Engineer: The target is a bacterial protein annotated as proteinase inhibitor I4 serpin. Its site consists of strands and adjoining loops, and the binder is a 93-residue minibinder.

Target sequence: MMLLISCANATGAKHNPLDAFPEAKEGMQRFVISLPGKQGSEEESLKVELIVGKEMLTDGVNRVRLANTIEARTLRGWGYSYYEVTGSSQVMSTLMAPPEGAPKVKQFVTGAPVLIRYNSRLPIVAYVPAGLELRYRVWHAAETFGKATEK

Starting binder: DDFAAGGERVVIVEDDDDDGDETIHLGRFRPLPDNPAANREFRRRLRRASRLLERFFRDDRNRQRLAREVRREARAAQRWAKRNGFKQRPRRQ

Predicted complex (target, then binder):
Amino acid sequence: MMLLISCANATGAKHNPLDAFPEAKEGMQRFVISLPGKQGSEEESLKVELIVGKEMLTDGVNRVRLANTIEARTLRGWGYSYYEVTGSSQVMSTLMAPPEGAPKVKQFVTGAPVLIRYNSRLPIVAYVPAGLELRYRVWHAAETFGKATEK
Amino acid sequence: DDFAAGGERVVIVEDDDDDGDETIHLGRFRPLPDNPAANREFRRRLRRASRLLERFFRDDRNRQRLAREVRREARAAQRWAKRNGFKQRPRRQ
């Protein structure tokens, strides 16, 4: 990646790592996450959680989840990873009676999250159906490990 | 009493799109007072769908397969109930 970074700085668009990734097909969106670089081995203690969903009005009482999944793919010929949301966008919900008079609430309803490696040298590229949005957050591992007890 | 939510687990599959996907709602059914065999069968179907739904919420690795199974079981239960004379009140109002 060192030579690619140097070329990208000098010529930008010609060596943009996004050039290897196809544009989104009709009905899909291509999202890109660029992670800030970290020093030394710091990135080894980090993970990135990805979620895909949409805001909906819900009753606030029932569990609600989308049926879709985030699938990891390998870009042919390059070895880069990208992500593709597959499956139904149908909403699954429990049905409990909400409290009388309870207002509906806005909730970001998602499918199952995925947890991926923190790697600032490559963009995170995800293809997501129109109408959904991609969000992420960074997980931080503790620096020390606990020891297991033999029993 | 009722097979409605609150006392029974009920599966809802909704799609907010305008494409006309059928919403499968298993709540707000009344038991049939003169058909205990049908009530037992509907309760059994509701329990099966509810167990699949609980797995769907618990098992992230099989999410798409479980979603298909939940939808299939819920649709079958809803259709069976309607064929056997069960009435469902509208969810709204």
């Amino acid at each position: 990646m060192m030579l690619l970074i140097s070329c990208a700085n000098a010529t930008g668009a010609k060596h943009n790592p996004l050039d290897a990734f196809p544009e989104a097909k009709e009905g899909m969106q291509r999202f890109v996450i660029s992670l800030p670089g970290k020093q030394g081995s710091e990135e080894e203690s980090l993970k990135v959680e990805l979620i895909v969903g949409k805001e909906m009005l819900t009753d606030g009482v029932n569990r609600v989840r989308l049926a879709n999944t985030i699938e990891a793919r390998t870009l042919r010929g390059w070895g880069y990873s990208y992500y593709e949301v597959t499956g139904s966008s149908q909403v699954m919900s429990t049905l409990m009676a909400p409290p009388e008079g309870a207002p509906k609430v806005k909730q970001f309803v998602t499918g199952a999250p995925v947890l991926i490696r923190y790697n600032s040298r490559l963009p995170i590229v995800a293809y997501v159906p129109a109408g959904l949005e991609l969000r992420y957050r960074v997980w931080h591992a503790a620096e020390t490990f606990g020891k297991a007890t033999e029993k | 009493d009722d097979f409605a939510a609150g006392g029974e687990r009920v599966v809802i599959v909704e799609d907010d799109d305008d494409d006309g996907d059928e919403t499968i709602h298993l709540g707000r059914f009344r038991p049939l007072p003169d058909n205990p065999a049908a009530n037992r069968e509907f309760r059994r179907r509701l329990r099966r769908a509810s167990r699949l739904l609980e797995r769907f919420f618990r098992d992230d690795r099989n999410r798409q397969r479980l979603a298909r199974e939940v939808r299939r079981e819920a649709r079958a239960a809803q259709r069976w109930a309607k064929r056997n004379g069960f009435k469902q009140r509208p969810r709204r109002q």

Analyst: All structures and binding effects here are computed predictions, with nothing measured. The binder's first strand makes backbone hydrogen bonds with target Val91 and Ser93. Binder Phe56 and Phe57 lie around target Arg65, which forms a salt bridge with binder Asp60.

Engineer: Is Ile12Ser/Glu14Gln/Asp60Leu likely to strengthen binding?

Analyst: No, it is probably neutral, so the parent sequence stays. Binder positions 12 and 14 keep their backbone bonds, which need no particular side chain. Leu60 gives up the salt bridge, while binder Gln14 and Val70 gain packing against target Val91 and Met92, respectively. Gains and losses may cancel.

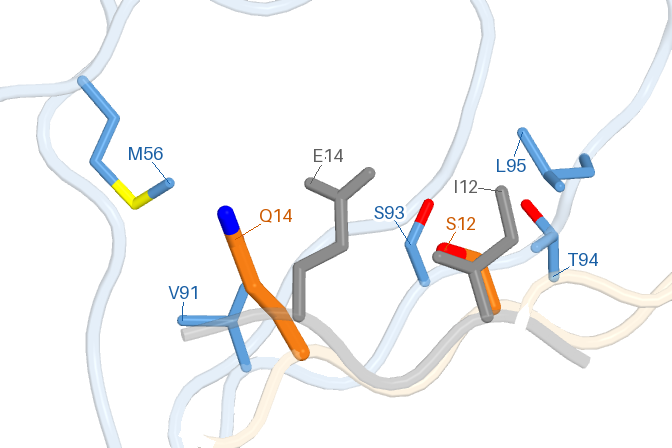
Ile12Ser/Glu14Gln, with old side chains gray, new ones orange, and target residues including Val91, Ser93 and Leu95 blue. The close-ups each come from a single predicted structure, whose polar contacts are dashed; some don't hold up in repeat predictions, and the text doesn't count them.

Engineer: Does Val10Thr/Ile12Met/His25Asp/Glu54Asp hurt binding?

Analyst: Yes, it is predicted to hurt, and it is dropped. Binder Val10, Ile12 and His25 all touch target Leu95 in the parent sequence, so added polarity beside that leucine may be unwelcome. The variant cannot be placed reliably, however, so its contacts offer no explanation.

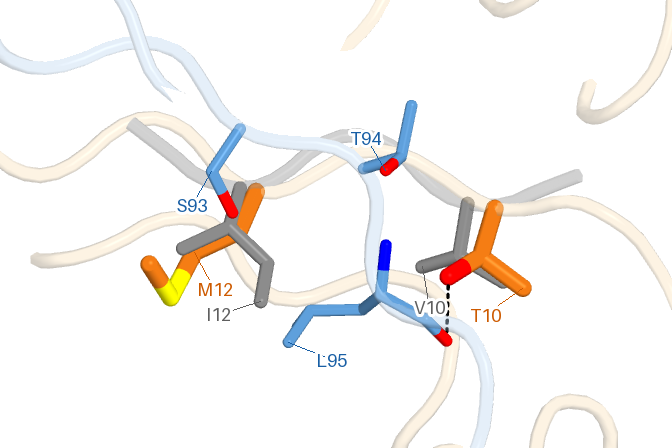
Val10Thr/Ile12Met with target Ser93, Thr94 and Leu95.

Engineer: Would Asp16Glu/Leu53Tyr/Asp60Ile/Arg71Trp bind any differently from the parent sequence?

Analyst: Yes, more weakly by prediction, and it is not kept. In the parent sequence, binder Leu53 rests on target Thr94 and binder Arg71 hydrogen-bonds to target Gln90. Bulky aromatics may fit poorly there, but without a dependable pose no single substitution takes the blame.

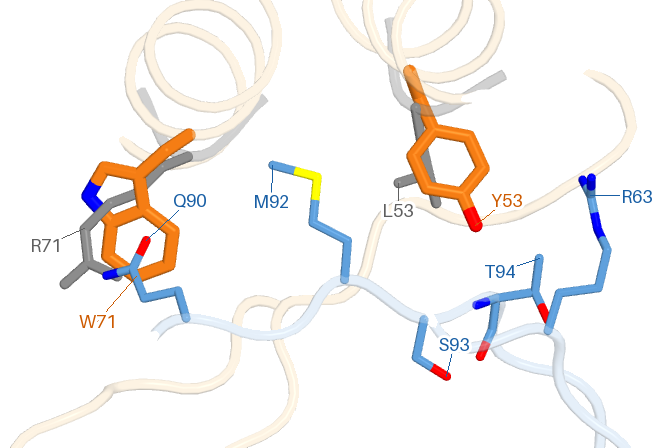
Leu53Tyr/Arg71Trp with target Gln90, Met92 and Thr94.

Engineer: Predict the consequence of Val10Gly/Ile12Lys for target engagement.

Analyst: Probably stronger engagement, and this becomes the parent sequence. Gly10 loses its packing against target Leu95 but keeps the backbone bond. Lys12 still pairs with target Ser93 and touches Leu95, as its long hydrocarbon stem allows. Binder Asp16 gains a salt bridge to target Lys54 and binder Val70 reaches target Met92, perhaps outweighing a lost hydrogen bond to target Gln90.

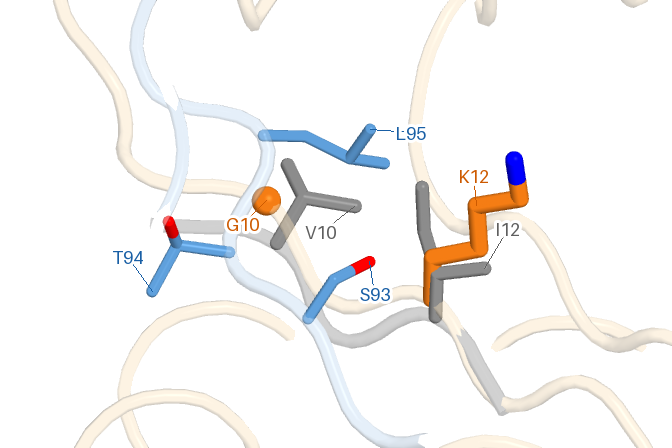
Val10Gly/Ile12Lys with target Ser93, Thr94 and Leu95.

Engineer: Is Phe56Ala/Ala67His likely to strengthen binding?

Analyst: No, it probably weakens it greatly, and it is discarded. The Phe56 ring covers target Arg65, Ala67 and Met92, a surface alanine cannot span. Histidine may also crowd the spot where binder Ala67 grazes the target. No reliable pose emerges, and either substitution could be responsible.

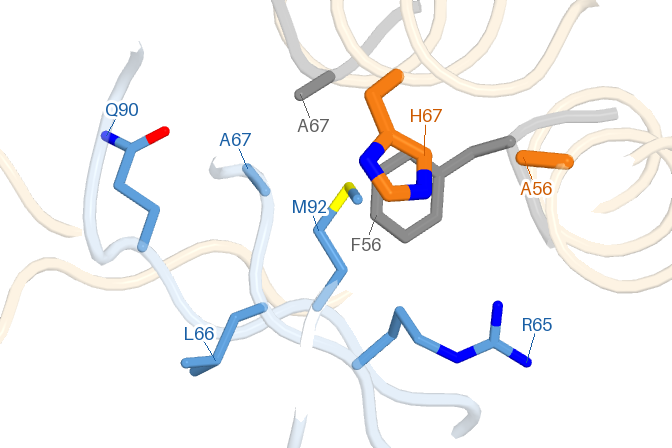
Phe56Ala/Ala67His with target Arg65, Ala67, Gln90 and Met92.

Engineer: Does Arg63Ile hurt binding?

Analyst: No, it is predicted to help, and it is carried forward. Binder Arg63 holds a positive charge close to target Arg65. Isoleucine keeps the packing against target Arg65 and Thr69 without that charge, so relief of repulsion is the likely reason.

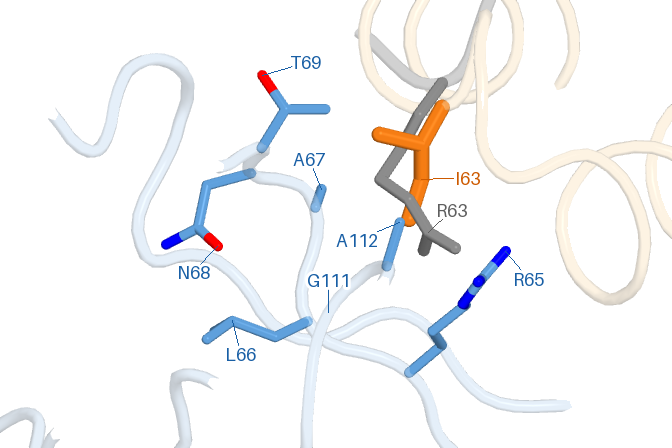
Arg63Ile with target Arg65, Thr69 and Gly111.

Engineer: Would Val13Ile make the binder bind any differently?

Analyst: No, predicted binding is essentially the same, so the parent sequence stands. Valine touches target Gln90, and the longer isoleucine also reaches target Met92, apparently too small a gain to matter alone.

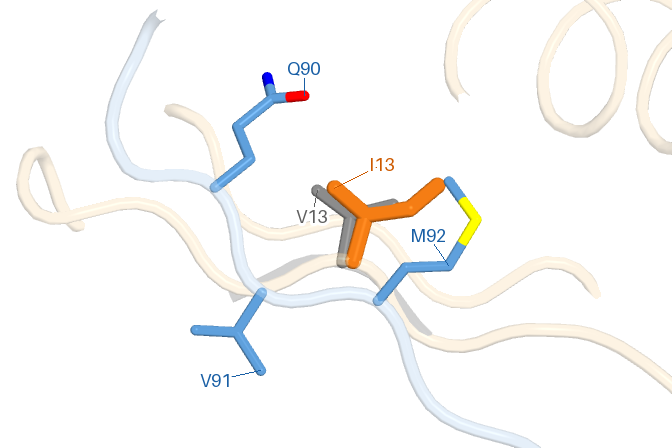
Val13Ile with target Gln90, Val91 and Met92.

Engineer: Predict what Phe56His does to target engagement.

Analyst: Probably much weaker engagement, so Phe56 stays. Histidine is smaller and more polar, and the variant has no trustworthy pose. This round isolates the position, suggesting that the patch formed by target Arg65, Ala67 and Met92 needs a large nonpolar ring.

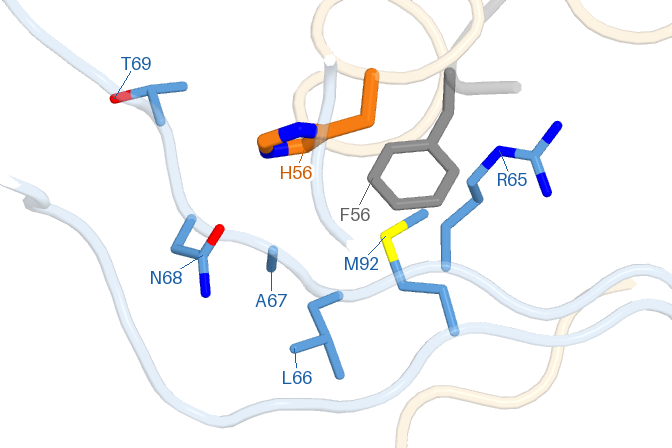
Phe56His with target Arg65, Ala67 and Met92.

Engineer: Is Val13Ile/Asp16Ala/Asp34Gly/Val70Ile likely to strengthen binding?

Analyst: Yes, likely, and all four enter the parent sequence. Ala16 trades the salt bridge to target Lys54 for hydrogen bonds from its own backbone to target Lys54 and Ser89, and it nestles against that serine. Ile13 reaches target Met92, Ile70 only brushes it, and Gly34 has no steady contact. Extended strand pairing is a plausible cause, though not an isolated one.

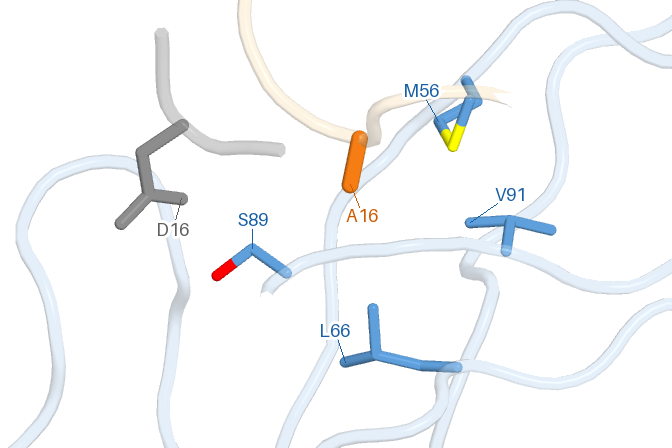
Asp16Ala with target Met56, Ser89 and Val91, the old binder laid onto the new pose.

Engineer: Does Glu14Ile/Asp17Gly/Thr23Pro hurt binding?

Analyst: Yes, it is expected to, and it is set aside. Ile14 touches target Gln90 and Met92 but loses the backbone bond to target Val91, and binder Ala16 loses its backbone bonds too. A flexible glycine in the loop or a proline in the second strand might disturb the pairing.

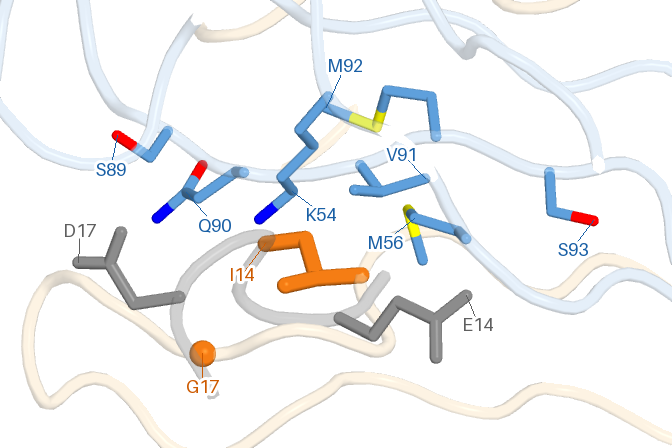
Glu14Ile/Asp17Gly with target Lys54, Gln90, Val91 and Met92.

Engineer: Would Gly10Leu/Ile13Glu/Glu14Asp/Arg71His bind differently from the parent sequence?

Analyst: Yes, far more weakly by prediction, so it is dropped. The binder shifts, and although Leu10 meets target Leu95, the hydrogen bonds to target Ser89, Gln90 and Val91 disappear. Glu13 replaces nonpolar packing with a charge, and aspartate at 14 is a poor strand former, so both may loosen the strand.

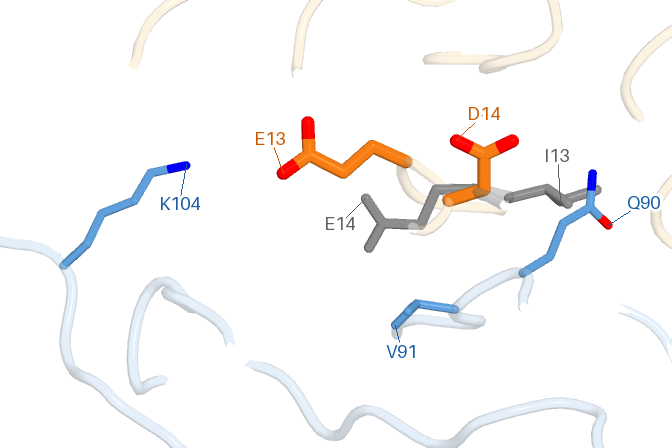
Ile13Glu/Glu14Asp with target Gln90, Val91 and Lys104, the old binder laid onto the new pose.

Engineer: Predict the consequence of Ile13Pro/Asp18Glu/Leu53Ala for engagement.

Analyst: Probably far weaker engagement, and the parent sequence stays. Binder positions 13 and 53 both let go of target Met92, the pose moves, and binder Ala16 loses its backbone bonds. Proline may distort the strand, while alanine is probably too short to replace leucine.

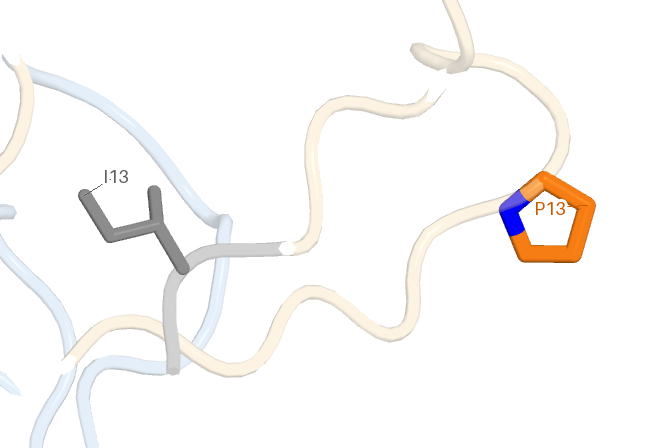
Ile13Pro, with the old binder laid onto the new pose.

Engineer: Is Ala16Gly likely to strengthen binding?

Analyst: No, it probably weakens it, so Ala16 remains. Glycine only skims target Lys54 and Ser89, where alanine makes hydrogen bonds. Those bonds use the backbone, but the methyl group presumably helps by packing and by restricting the loop's motion.

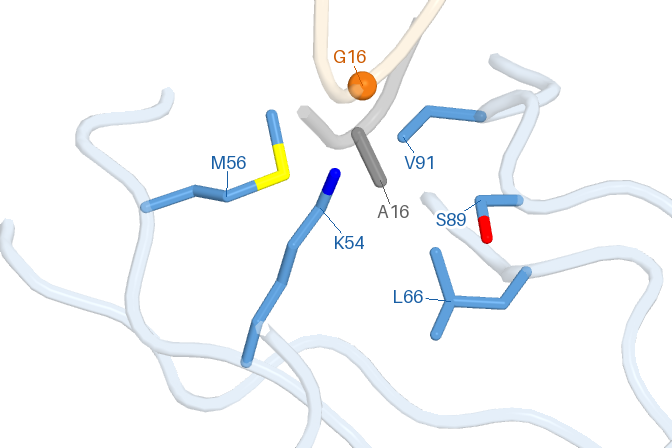
Ala16Gly with target Lys54, Ser89 and Val91.

Engineer: Does Glu14Ile/Leu32Asp/Ala38Leu hurt binding?

Analyst: No, it is predicted to help, and it becomes the parent sequence. Ile14 keeps the backbone bond to target Val91 and adds packing against it, as suits a branched, nonpolar strand residue. Asp32 and Leu38 make no steady target contact, though they could act through the fold. The earlier loss with Glu14Ile may therefore reflect its companions.

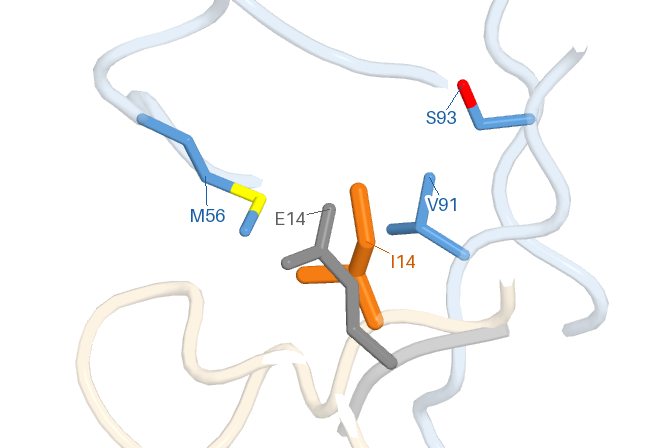
Glu14Ile with target Met56, Val91 and Ser93.

Engineer: Would Leu26Ala/Gly27Ser/Ala67Met bind any differently?

Analyst: Yes, much more weakly in the prediction, and it is not kept. Met67 presses against target Ala67 and Met92, while binder positions 26 and 27 lose their faint touch on target Leu95. These contacts do not explain so large a drop; crowding or an altered loop might.

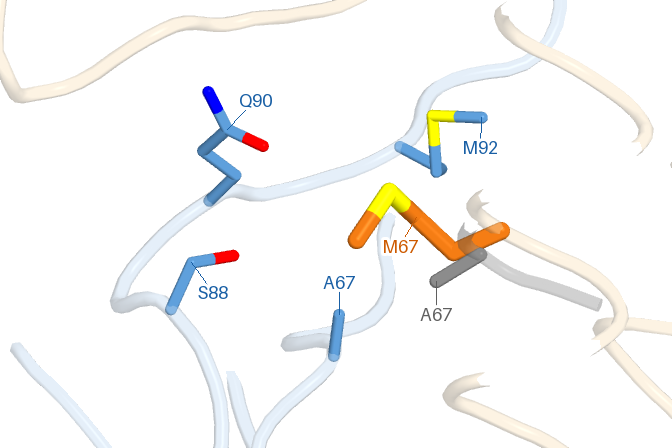
Ala67Met with target Ala67, Gln90 and Met92.

Engineer: Predict the effect of Ala4Lys/Arg9Gln/Phe57Tyr/Ala67Gln on engagement.

Analyst: Probably much weaker engagement, so it is discarded. Tyr57 adds hydrogen bonds to the backbone of target Arg63 and Thr94, and Gln67 bonds to target Gln90, while Lys4 and Gln9 are peripheral. Yet binder Ala16 loses its pairing with target Ser89, and binder Leu53 leaves target Thr94. The larger side chains may gain contacts at the expense of the overall fit.

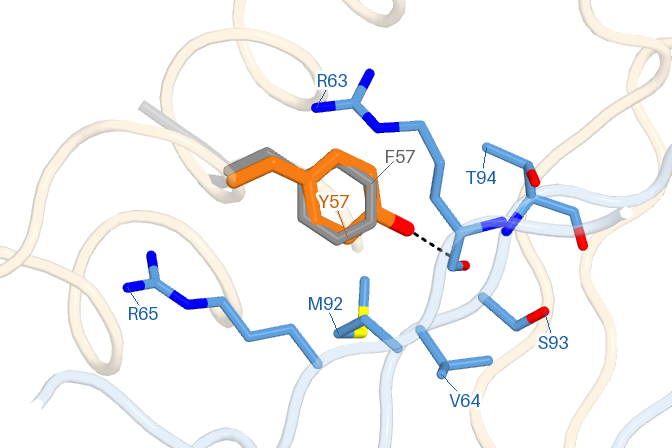
Phe57Tyr with target Arg63, Val64, Arg65 and Thr94.

Engineer: Which design comes out best?

Analyst: The one carrying Val10Gly/Ile12Lys/Val13Ile/Glu14Ile/Asp16Ala/Leu32Asp/Asp34Gly/Ala38Leu/Arg63Ile/Val70Ile. It is predicted to bind far better than the starting design, with a confidently modelled interface.

Final binder: DDFAAGGERGVKIIDADDDGDETIHLGRFRPDPGNPALNREFRRRLRRASRLLERFFRDDRNIQRLAREIRREARAAQRWAKRNGFKQRPRRQ

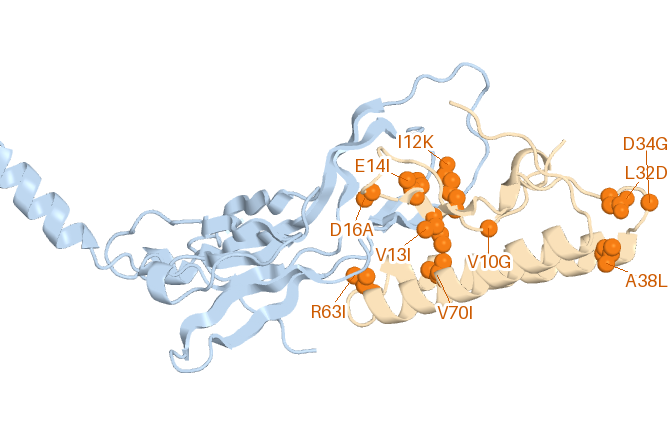
The whole final complex, with the target pale blue, the binder pale orange and side chains that differ from the start as orange spheres.

Engineer: What does this target want from a binder?

Analyst: The predictions favor backbone pairing from binder positions 12, 14 and 16 to target Ser93, Val91 and Ser89. That stretch suits lysine at 12, which ends up in a salt bridge with target Asp59, branched nonpolar residues at 13 and 14, and alanine rather than glycine at 16.

They also favor nonpolar packing around target Arg65 and Met92. Binder Phe56 and Ile63 have the clearest support, with Leu53, Phe57 and Ile70 completing the surface. Binder Asp60, Gln64 and Arg71 supply polar contacts whose individual worth is unsettled.

The predictions argue against a smaller or more polar residue at binder position 56 and a positive charge beside target Arg65. Less certainly, since these come only in combinations, they disfavor proline in the binder's strands, acid at its position 13 and anything bulkier than alanine at its position 67.